# Mutating a nanobody against a YceI-like protein

The target is a lipid/polyisoprenoid-binding YceI-like domain-containing protein from Pseudomonadota.

Target sequence: MSTLFPRPFLTLVGLTFVLSTAQAAPAFSAVEQGNYAVDPNHTQMVFSVLHLGFTNYTGFFSNASGTLALDPAQPAESRLSVSIPVGSILTPSTKLTEELKTSEWFDVAHYPKAEFVSSKITQTGTDTADIEGQFTLHGITQPLTLHARFIGAGQNPMNKTYTVGFQATGELKRSAYGIKTYVPMVADKVELSIAGAFEKAK

Starting nanobody, numbered sequentially along the chain: DVQLVESGGGVVQPGGSLRLSCVASGYTVSTLIMGWYRQAPGKEREKVAHIFFNGQTDYADSAKGRFTISRDESKNTVYLQMNSLRPEDTAAYYCRATLDSEFEHYWGQGTLVTVSS

The two are predicted to dock like this:
Amino acid sequence: MSTLFPRPFLTLVGLTFVLSTAQAAPAFSAVEQGNYAVDPNHTQMVFSVLHLGFTNYTGFFSNASGTLALDPAQPAESRLSVSIPVGSILTPSTKLTEELKTSEWFDVAHYPKAEFVSSKITQTGTDTADIEGQFTLHGITQPLTLHARFIGAGQNPMNKTYTVGFQATGELKRSAYGIKTYVPMVADKVELSIAGAFEKAK
Amino acid sequence: DVQLVESGGGVVQPGGSLRLSCVASGYTVSTLIMGWYRQAPGKEREKVAHIFFNGQTDYADSAKGRFTISRDESKNTVYLQMNSLRPEDTAAYYCRATLDSEFEHYWGQGTLVTVSS
């Protein structure tokens, strides 16, 4: 019985601590199939327009509502429908924000909502898909393709609701929606960057 | 401040022509977005035409092919040439100057155009 190592147990005790590792985001294939509702507080659409050829001007829309029928095993069977109150528009300028709501621009009094309804979803990679759909803005409907990427999913620790998140991009020409003011000095092309958060229905 | 004075309105028969003028002061018209708007009785004010810093123009669909916006920098004046006038063109016509850097609009007092049938 001679195992007396004179080493202090401080090396074992002093270096022993609980390491918490961050949980890796689940693969998209492990996301729960089901019906989801848009989380209006964590969903927004950012738009960007080249101004006078010098700089991009940025604003956003918020308070989106809608549904996602999500099938991670068969992504092409998924369906997306989103409605956005156009009056939710904000820009860095209070004056521009109010002008954009007028009949010269979005005409919010007559066209209070923008709507996107998916028609074809094509998986383009492990975590990516193209979402073709019909986008209605300013009373005019045009085809629009969104390029979506899965970000993450899991139980929201704040409200215990299973949540799935995506990032998407797209572009459109505002003249195709009858919003022609200052084209082309304020660019016709509008670039979109969308954060979409969806909460699973009970 | 930009001050704008419109002139050239009047009464004209259908198919006739008018040229509206807008004399600007305070800024050179080539440094502004200049435009013509109109308001018929009981209707909202609507765009007719714009002319940009670089001389590019745009028109409302109702004005295309009939109306021409132009400017004369030597007189600091913007024009609206209106041809083939129709009764539905009857309105008060307003000159607008836009200072793009501040999203500011300045309006003239307007000039009345009446197209009698």

All structures and binding effects described here were computed, and none were measured.

## 1. I33V and E104A

The first mutant shortened I33 in CDR1, which rested against target Y182, and removed the charge of the nanobody's E104 in CDR3, which formed a salt bridge with target K95.

It was a poorer predicted binder than the starting design. No reliable complex emerged, so there were no new contacts to inspect. Losing either hydrophobic surface or the charge pair could have hurt, and the two effects could not be separated.

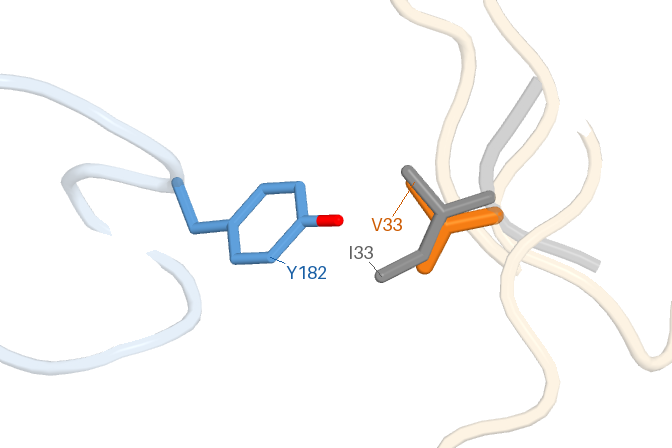
Close-up of I33V beside target Y182, with the old side chain in gray, the new one in orange and the target in blue. Each close-up shows one of several predicted models, with close polar atoms joined by dashes; the discussion ignores those that don't recur across predictions.

## 2. F53P

Again on the starting design, proline replaced F53, a CDR2 residue that lay against L52 in a target loop.

Predicted binding was poorer, and the nanobody found no convincing placement. Proline has a much shorter reach than phenylalanine and restricts the backbone, so the starting design may have depended on the ring's contact with target L52 or on the loop shape that went with it.

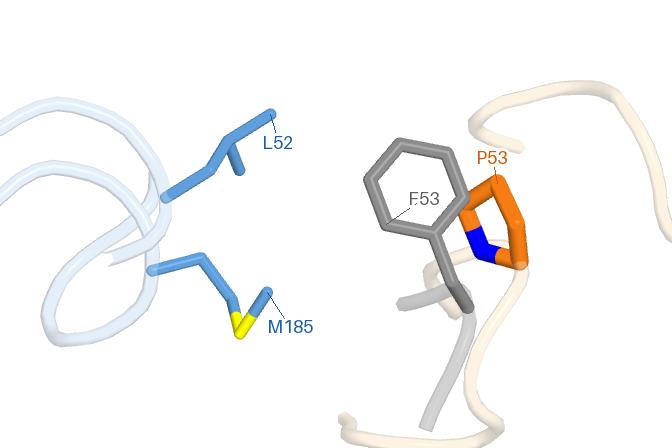
Close-up of F53P with target L52 and M185.

## 3. F53V and H105F

Here valine replaced F53, the partner of target L52. Phenylalanine replaced CDR3 residue H105, which lay against E99 on a target helix and hydrogen bonded to it.

The result was a much poorer predicted binder, with no dependable pose. Phenylalanine cannot donate a hydrogen bond to a carboxylate, and valine covers less surface than an aromatic ring. Either loss could have contributed.

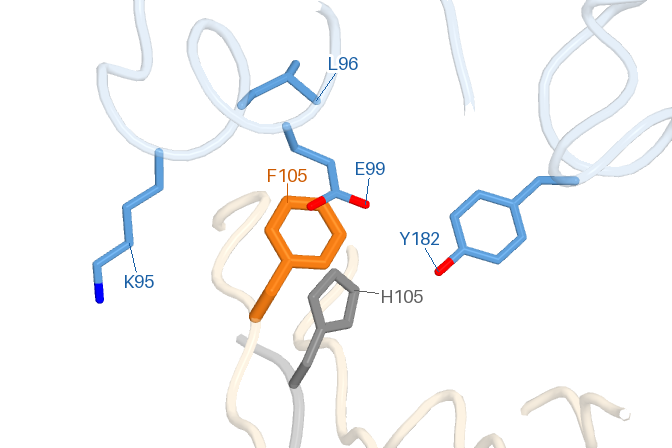
Close-up of H105F with target K95, L96, E99 and Y182.

## 4. F53Y and H105Y

The same two nanobody residues, F53 against target L52 and H105 bonded to target E99, both became tyrosine.

This too was a far poorer predicted binder than the start, and its placement was uncertain. Tyrosine kept a ring at both sites and could donate a hydrogen bond, but its hydroxyl sits farther out than histidine's nitrogens. Size and geometry may have mattered at one or both positions.

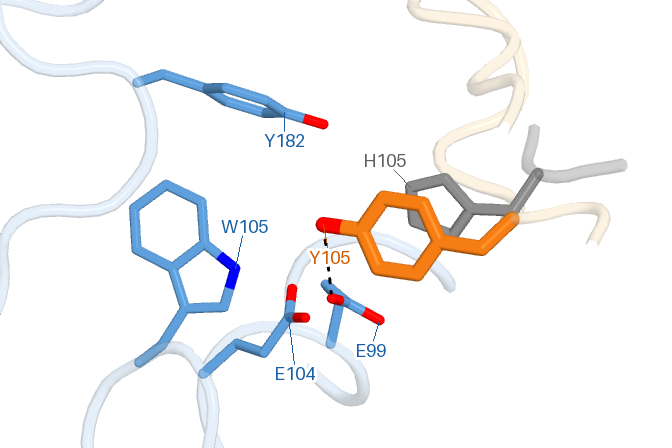
Close-up of H105Y with target E99, E104, W105 and Y182.

## 5. D100E

In CDR3, D100 hydrogen bonded to H51 on a target strand. Glutamate kept the charge and added one methylene.

Predicted binding was about the same. E100 made the same bond to target H51, suggesting that either acid could reach it. The starting design remained the current lead.

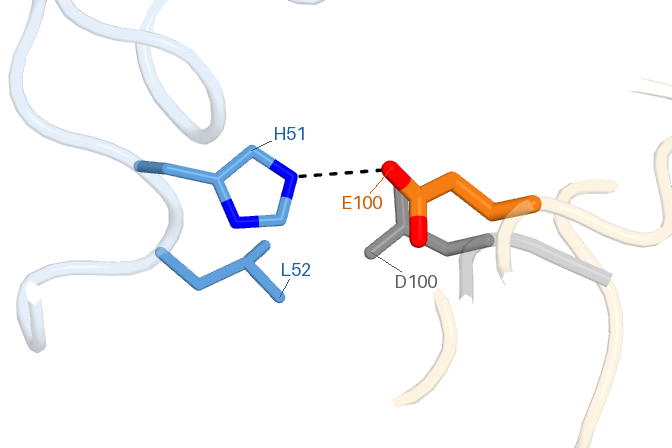
Close-up of D100E with target H51 and L52.

## 6. F103Y

This mutation added a hydroxyl to F103 in CDR3, whose ring nestled among target Y57, S93, K95 and L96.

The mutant was neither a better nor a poorer predicted binder, and it was not kept. Y103 still touched target K95 and L96 but exchanged Y57 and S93 for E99. The site appeared to accept either ring, with no net benefit from the hydroxyl.

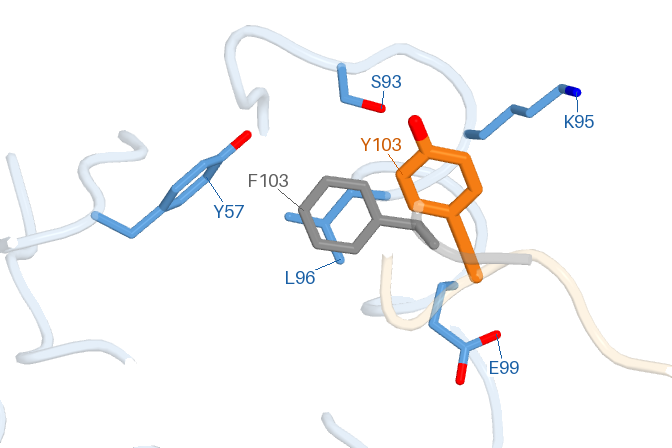
Close-up of F103Y with target Y57, S93, K95, L96 and E99.

## 7. F53N and F103A

Asparagine replaced the nanobody's F53, which touched target L52. Alanine replaced F103, which touched target Y57, S93, K95 and L96.

A much poorer predicted binder resulted, and no trustworthy complex formed. Removing both rings probably cost too much nonpolar contact, although the share belonging to each was unknown.

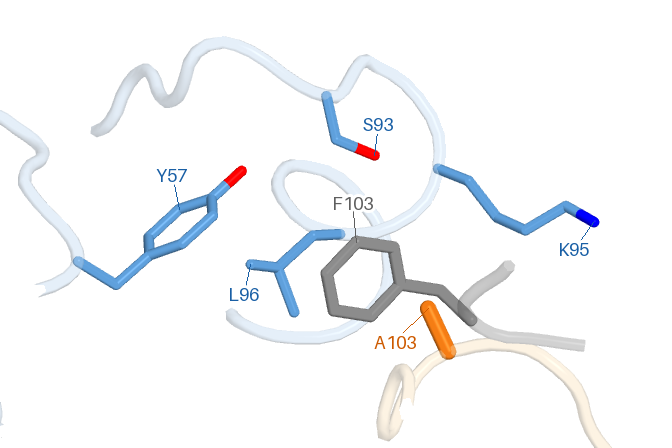
Close-up of F103A with target Y57, S93, K95 and L96.

## 8. H50Y and E102F

In CDR2, H50 sat against target Y182. In CDR3, E102 only grazed target K95. They became tyrosine and phenylalanine, respectively.

This was a better predicted binder, and it became the current lead. Y50 stayed against target Y182 and added a hydrogen bond to target E104. F102 settled among target H51, L52, Y182, M185 and V186. Meanwhile, the nanobody's N54 lost contact with target M185, and its own E104 lost the salt bridge to target K95.

An aromatic ring suits such a largely nonpolar patch better than a carboxylate, which is costly to strip of water. That was a plausible source of the gain, but Y50 could also have helped.

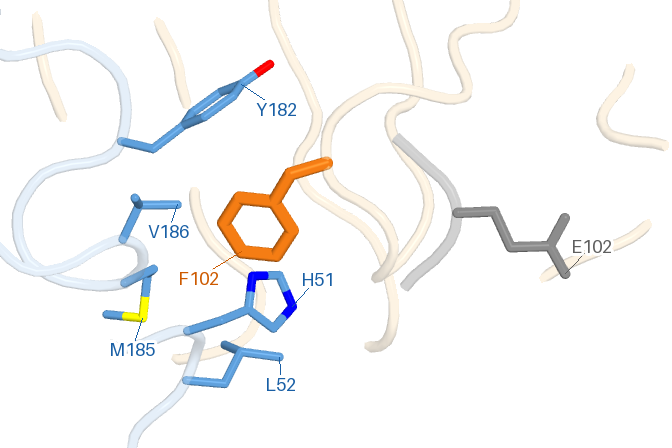
Close-up of E102F with target H51, L52, Y182, M185 and V186, the old binder laid onto the new pose.

## 9. F52L

With Y50 and F102 in place, leucine replaced F52 in CDR2, which lay against target Y182 and M185.

The single mutation gave a better predicted binder and was carried forward. The nanobody's L52 kept both contacts, and the changes appeared around it. Y50 traded its hydrogen bond to target E104 for one to the backbone of target Y182, and nanobody D58 gained a salt bridge with target K180. A smaller hydrophobic side chain may have let CDR2 seat more comfortably against this loop.

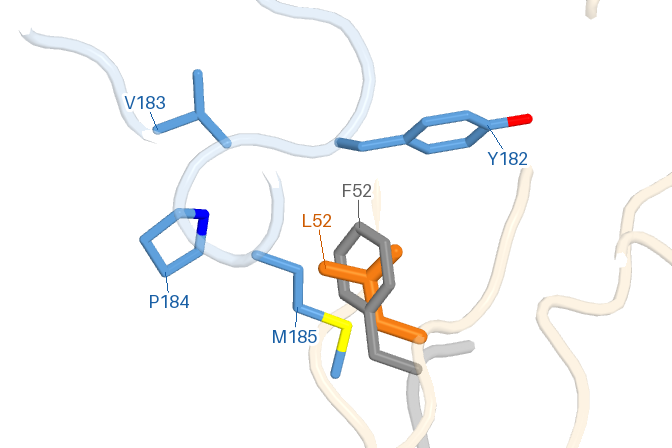
Close-up of F52L with target Y182, V183, P184 and M185.

## 10. L52M and S101N

Methionine replaced the nanobody's new L52, which touched target Y182 and M185. Asparagine replaced S101 in CDR3, which had no stable contact with the target.

Compared with the current lead, this was a poorer predicted binder, so both mutations were dropped. M52 touched the same residues as leucine, and N101 stayed clear of the target. The contacts did not explain the decline.

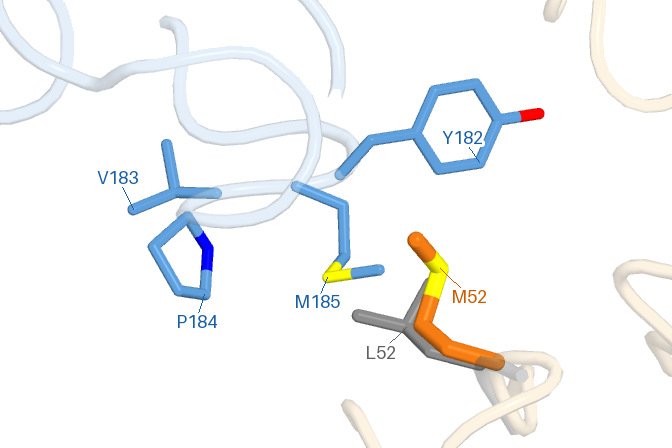
Close-up of L52M with target Y182, V183, P184 and M185.

## 11. H105T

Threonine replaced the nanobody's H105, which still rested on target E99 and hydrogen bonded to it.

That one change made a far poorer predicted binder. T105 had no lasting target contact, and the interface shifted. Nanobody R96 paired with target E99, the backbone of D100 bonded to target H51, and F102 picked up target L96. However, F102 lost target L52 and M185, and D58 lost target K180.

Threonine was probably too short to stand in for histidine. The distant losses suggested that H105 helped set the position of the whole nanobody.

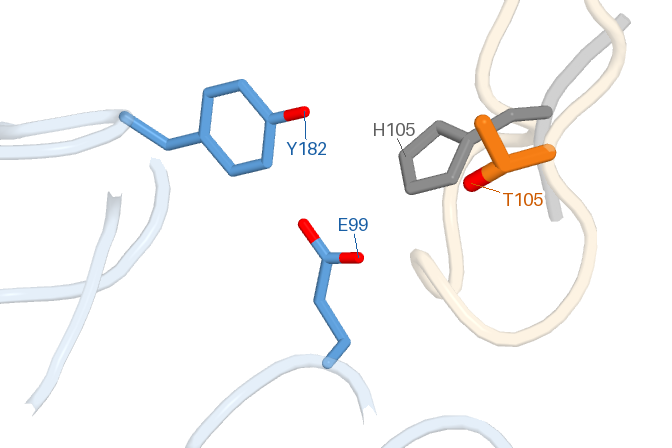
Close-up of H105T with target E99 and Y182.

## 12. L52F and F102E

This mutant restored two starting residues, leaving Y50 as the only difference from the original. The nanobody's L52 had touched target Y182 and M185, while F102 had touched target H51, L52, Y182, M185 and V186.

It was a much poorer predicted binder than the current lead. F52 kept leucine's partners, but E102 merely brushed target K95. Nanobody D100 regained its bond to target H51, and nanobody E104 regained its salt bridge to target K95. D58 lost target K180, and F103 lost target K95. Framework residue K64 also moved away from the like charge of target K180.

The recovered polar contacts apparently could not make up for the vacated hydrophobic patch, though undoing the favorable F52L mutation probably contributed too.

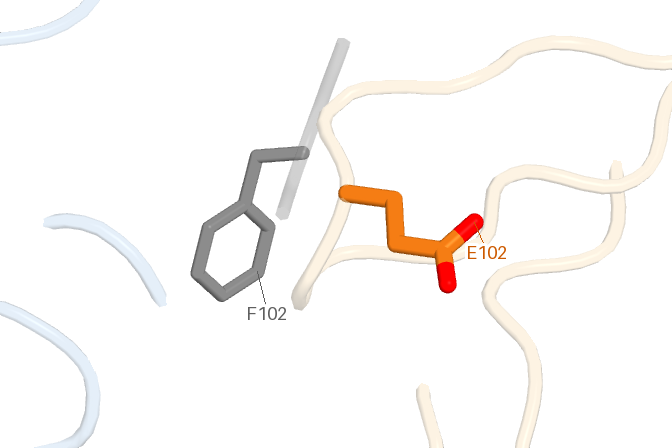
Close-up of F102E, the old binder laid onto the new pose, with no target residue near enough to be drawn.

## 13. L52M and F53P

Two neighbors in CDR2 changed together. The nanobody's L52, against target Y182 and M185, became methionine. F53, by now against both target L52 and M185, became proline.

The pair produced a better predicted binder and became the current lead. M52 kept leucine's contacts, while P53 touched only target M185.

Both mutations had appeared in poorer mutants, so context evidently mattered. With F102 now covering target L52, the ring at position 53 may have become dispensable, leaving proline free to stiffen the loop. The contacts alone did not account for the gain, and neither mutation was tested separately on this background.

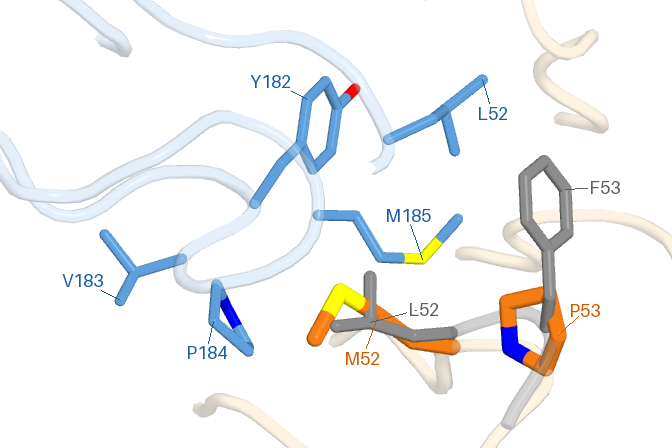
Close-up of L52M and F53P with target L52, Y182, V183, P184 and M185.

## 14. I33L and M52Q

Leucine replaced the nanobody's I33, which touched target Y182. Glutamine replaced M52, which touched target Y182 and M185.

The current lead held, as this was a poorer predicted binder. L33 reached both target Y182 and M185. Q52 kept target M185 and hydrogen bonded to the backbone of target V183, but lost Y182. The new bond may not have repaid the cost of putting an amide in a hydrophobic spot, although the altered branching at position 33 could also have been responsible.

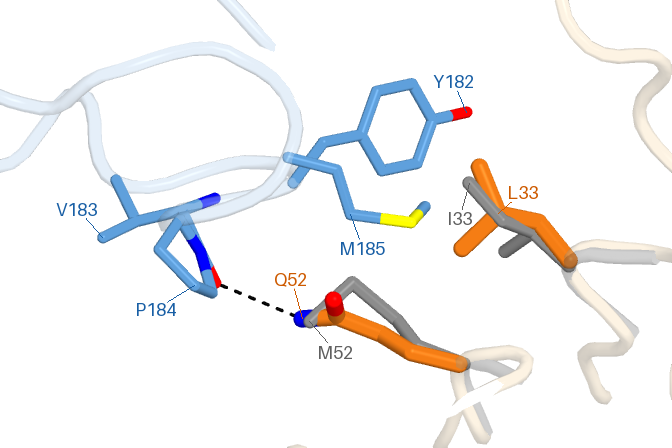
Close-up of M52Q and I33L with target Y182, V183, P184 and M185.

## 15. Y50H and M52F

Two CDR2 positions returned to their starting residues. Y50 had rested on target Y182 and bonded to its backbone, and M52 had touched target Y182 and M185.

Predicted binding became far poorer. H50 still touched target Y182 but made no backbone bond, while F52 kept methionine's partners. Nanobody I33 gained target M185, but Q56 lost its bond to the backbone of target V183, and D58 lost target K180. A shorter residue at 50 and a bulkier one at 52 may together have pulled the polar contacts along this loop out of alignment.

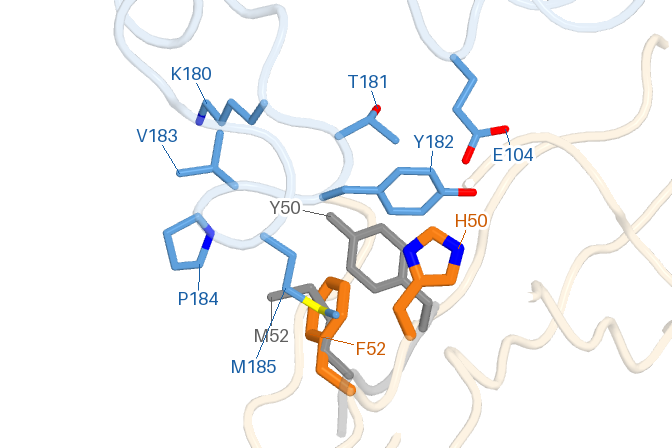
Close-up of M52F and Y50H with target E104, K180, T181, Y182, V183, P184 and M185.

## 16. Q56M

Methionine replaced Q56 in CDR2, whose amide hydrogen bonded to the backbone of target V183.

The mutant was a comparable predicted binder, and the current lead stayed. M56 gave up the bond and leaned on target P184, so the nonpolar contact may have roughly offset the polar one.

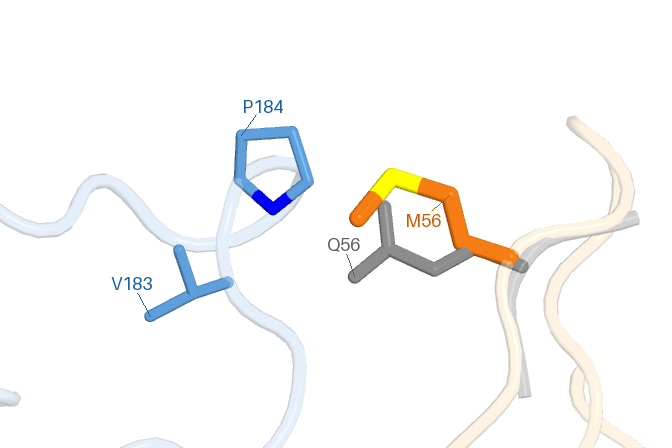
Close-up of Q56M with target V183 and P184.

## What the predictions favored

The best design was mutant 13, carrying H50Y, F52M, F53P and E102F relative to the start. It was a far better predicted binder than the original, with a confidently modelled interface.

Final sequence: DVQLVESGGGVVQPGGSLRLSCVASGYTVSTLIMGWYRQAPGKEREKVAYIMPNGQTDYADSAKGRFTISRDESKNTVYLQMNSLRPEDTAAYYCRATLDSFFEHYWGQGTLVTVSS

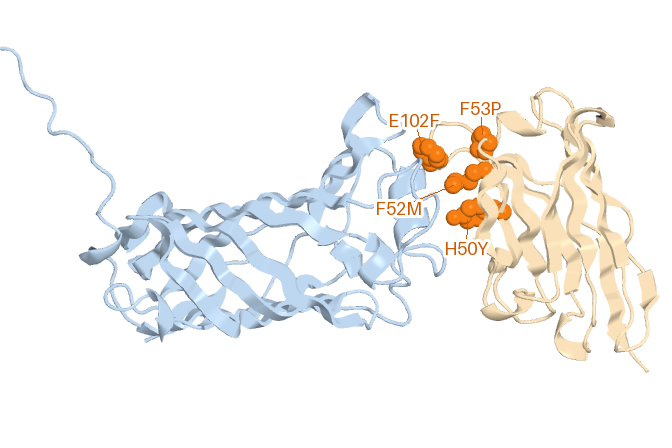
The whole final complex, with the target in pale blue, the nanobody in pale orange and the side chains that differ from the start as orange spheres.

The predictions favored hydrophobic coverage of target Y182 and M185. The nanobody supplied it through I33, a nonaromatic hydrophobic residue at 52, and a phenylalanine at 102 that also reached target H51, L52 and V186. Proline at 53 was favored only in a design that also carried Y50, M52 and F102.

Polar contacts framed that patch. Nanobody Y50 bonded to the backbone of target Y182, D58 paired with target K180, and Y37 and R96 engaged target E104, though Y37, D58 and R96 were never mutated. On the target helix, the predictions favored histidine at nanobody position 105 facing E99, and either phenylalanine or tyrosine at 103 against K95 and L96. Positions 56 and 100 tolerated the substitutions tried.

The clearest change to avoid was replacing H105 with a short residue such as threonine. On the weaker evidence of paired mutations, the predictions also disfavored an acid at 102, alanine at 103, glutamine at 52 and a return to histidine at 50.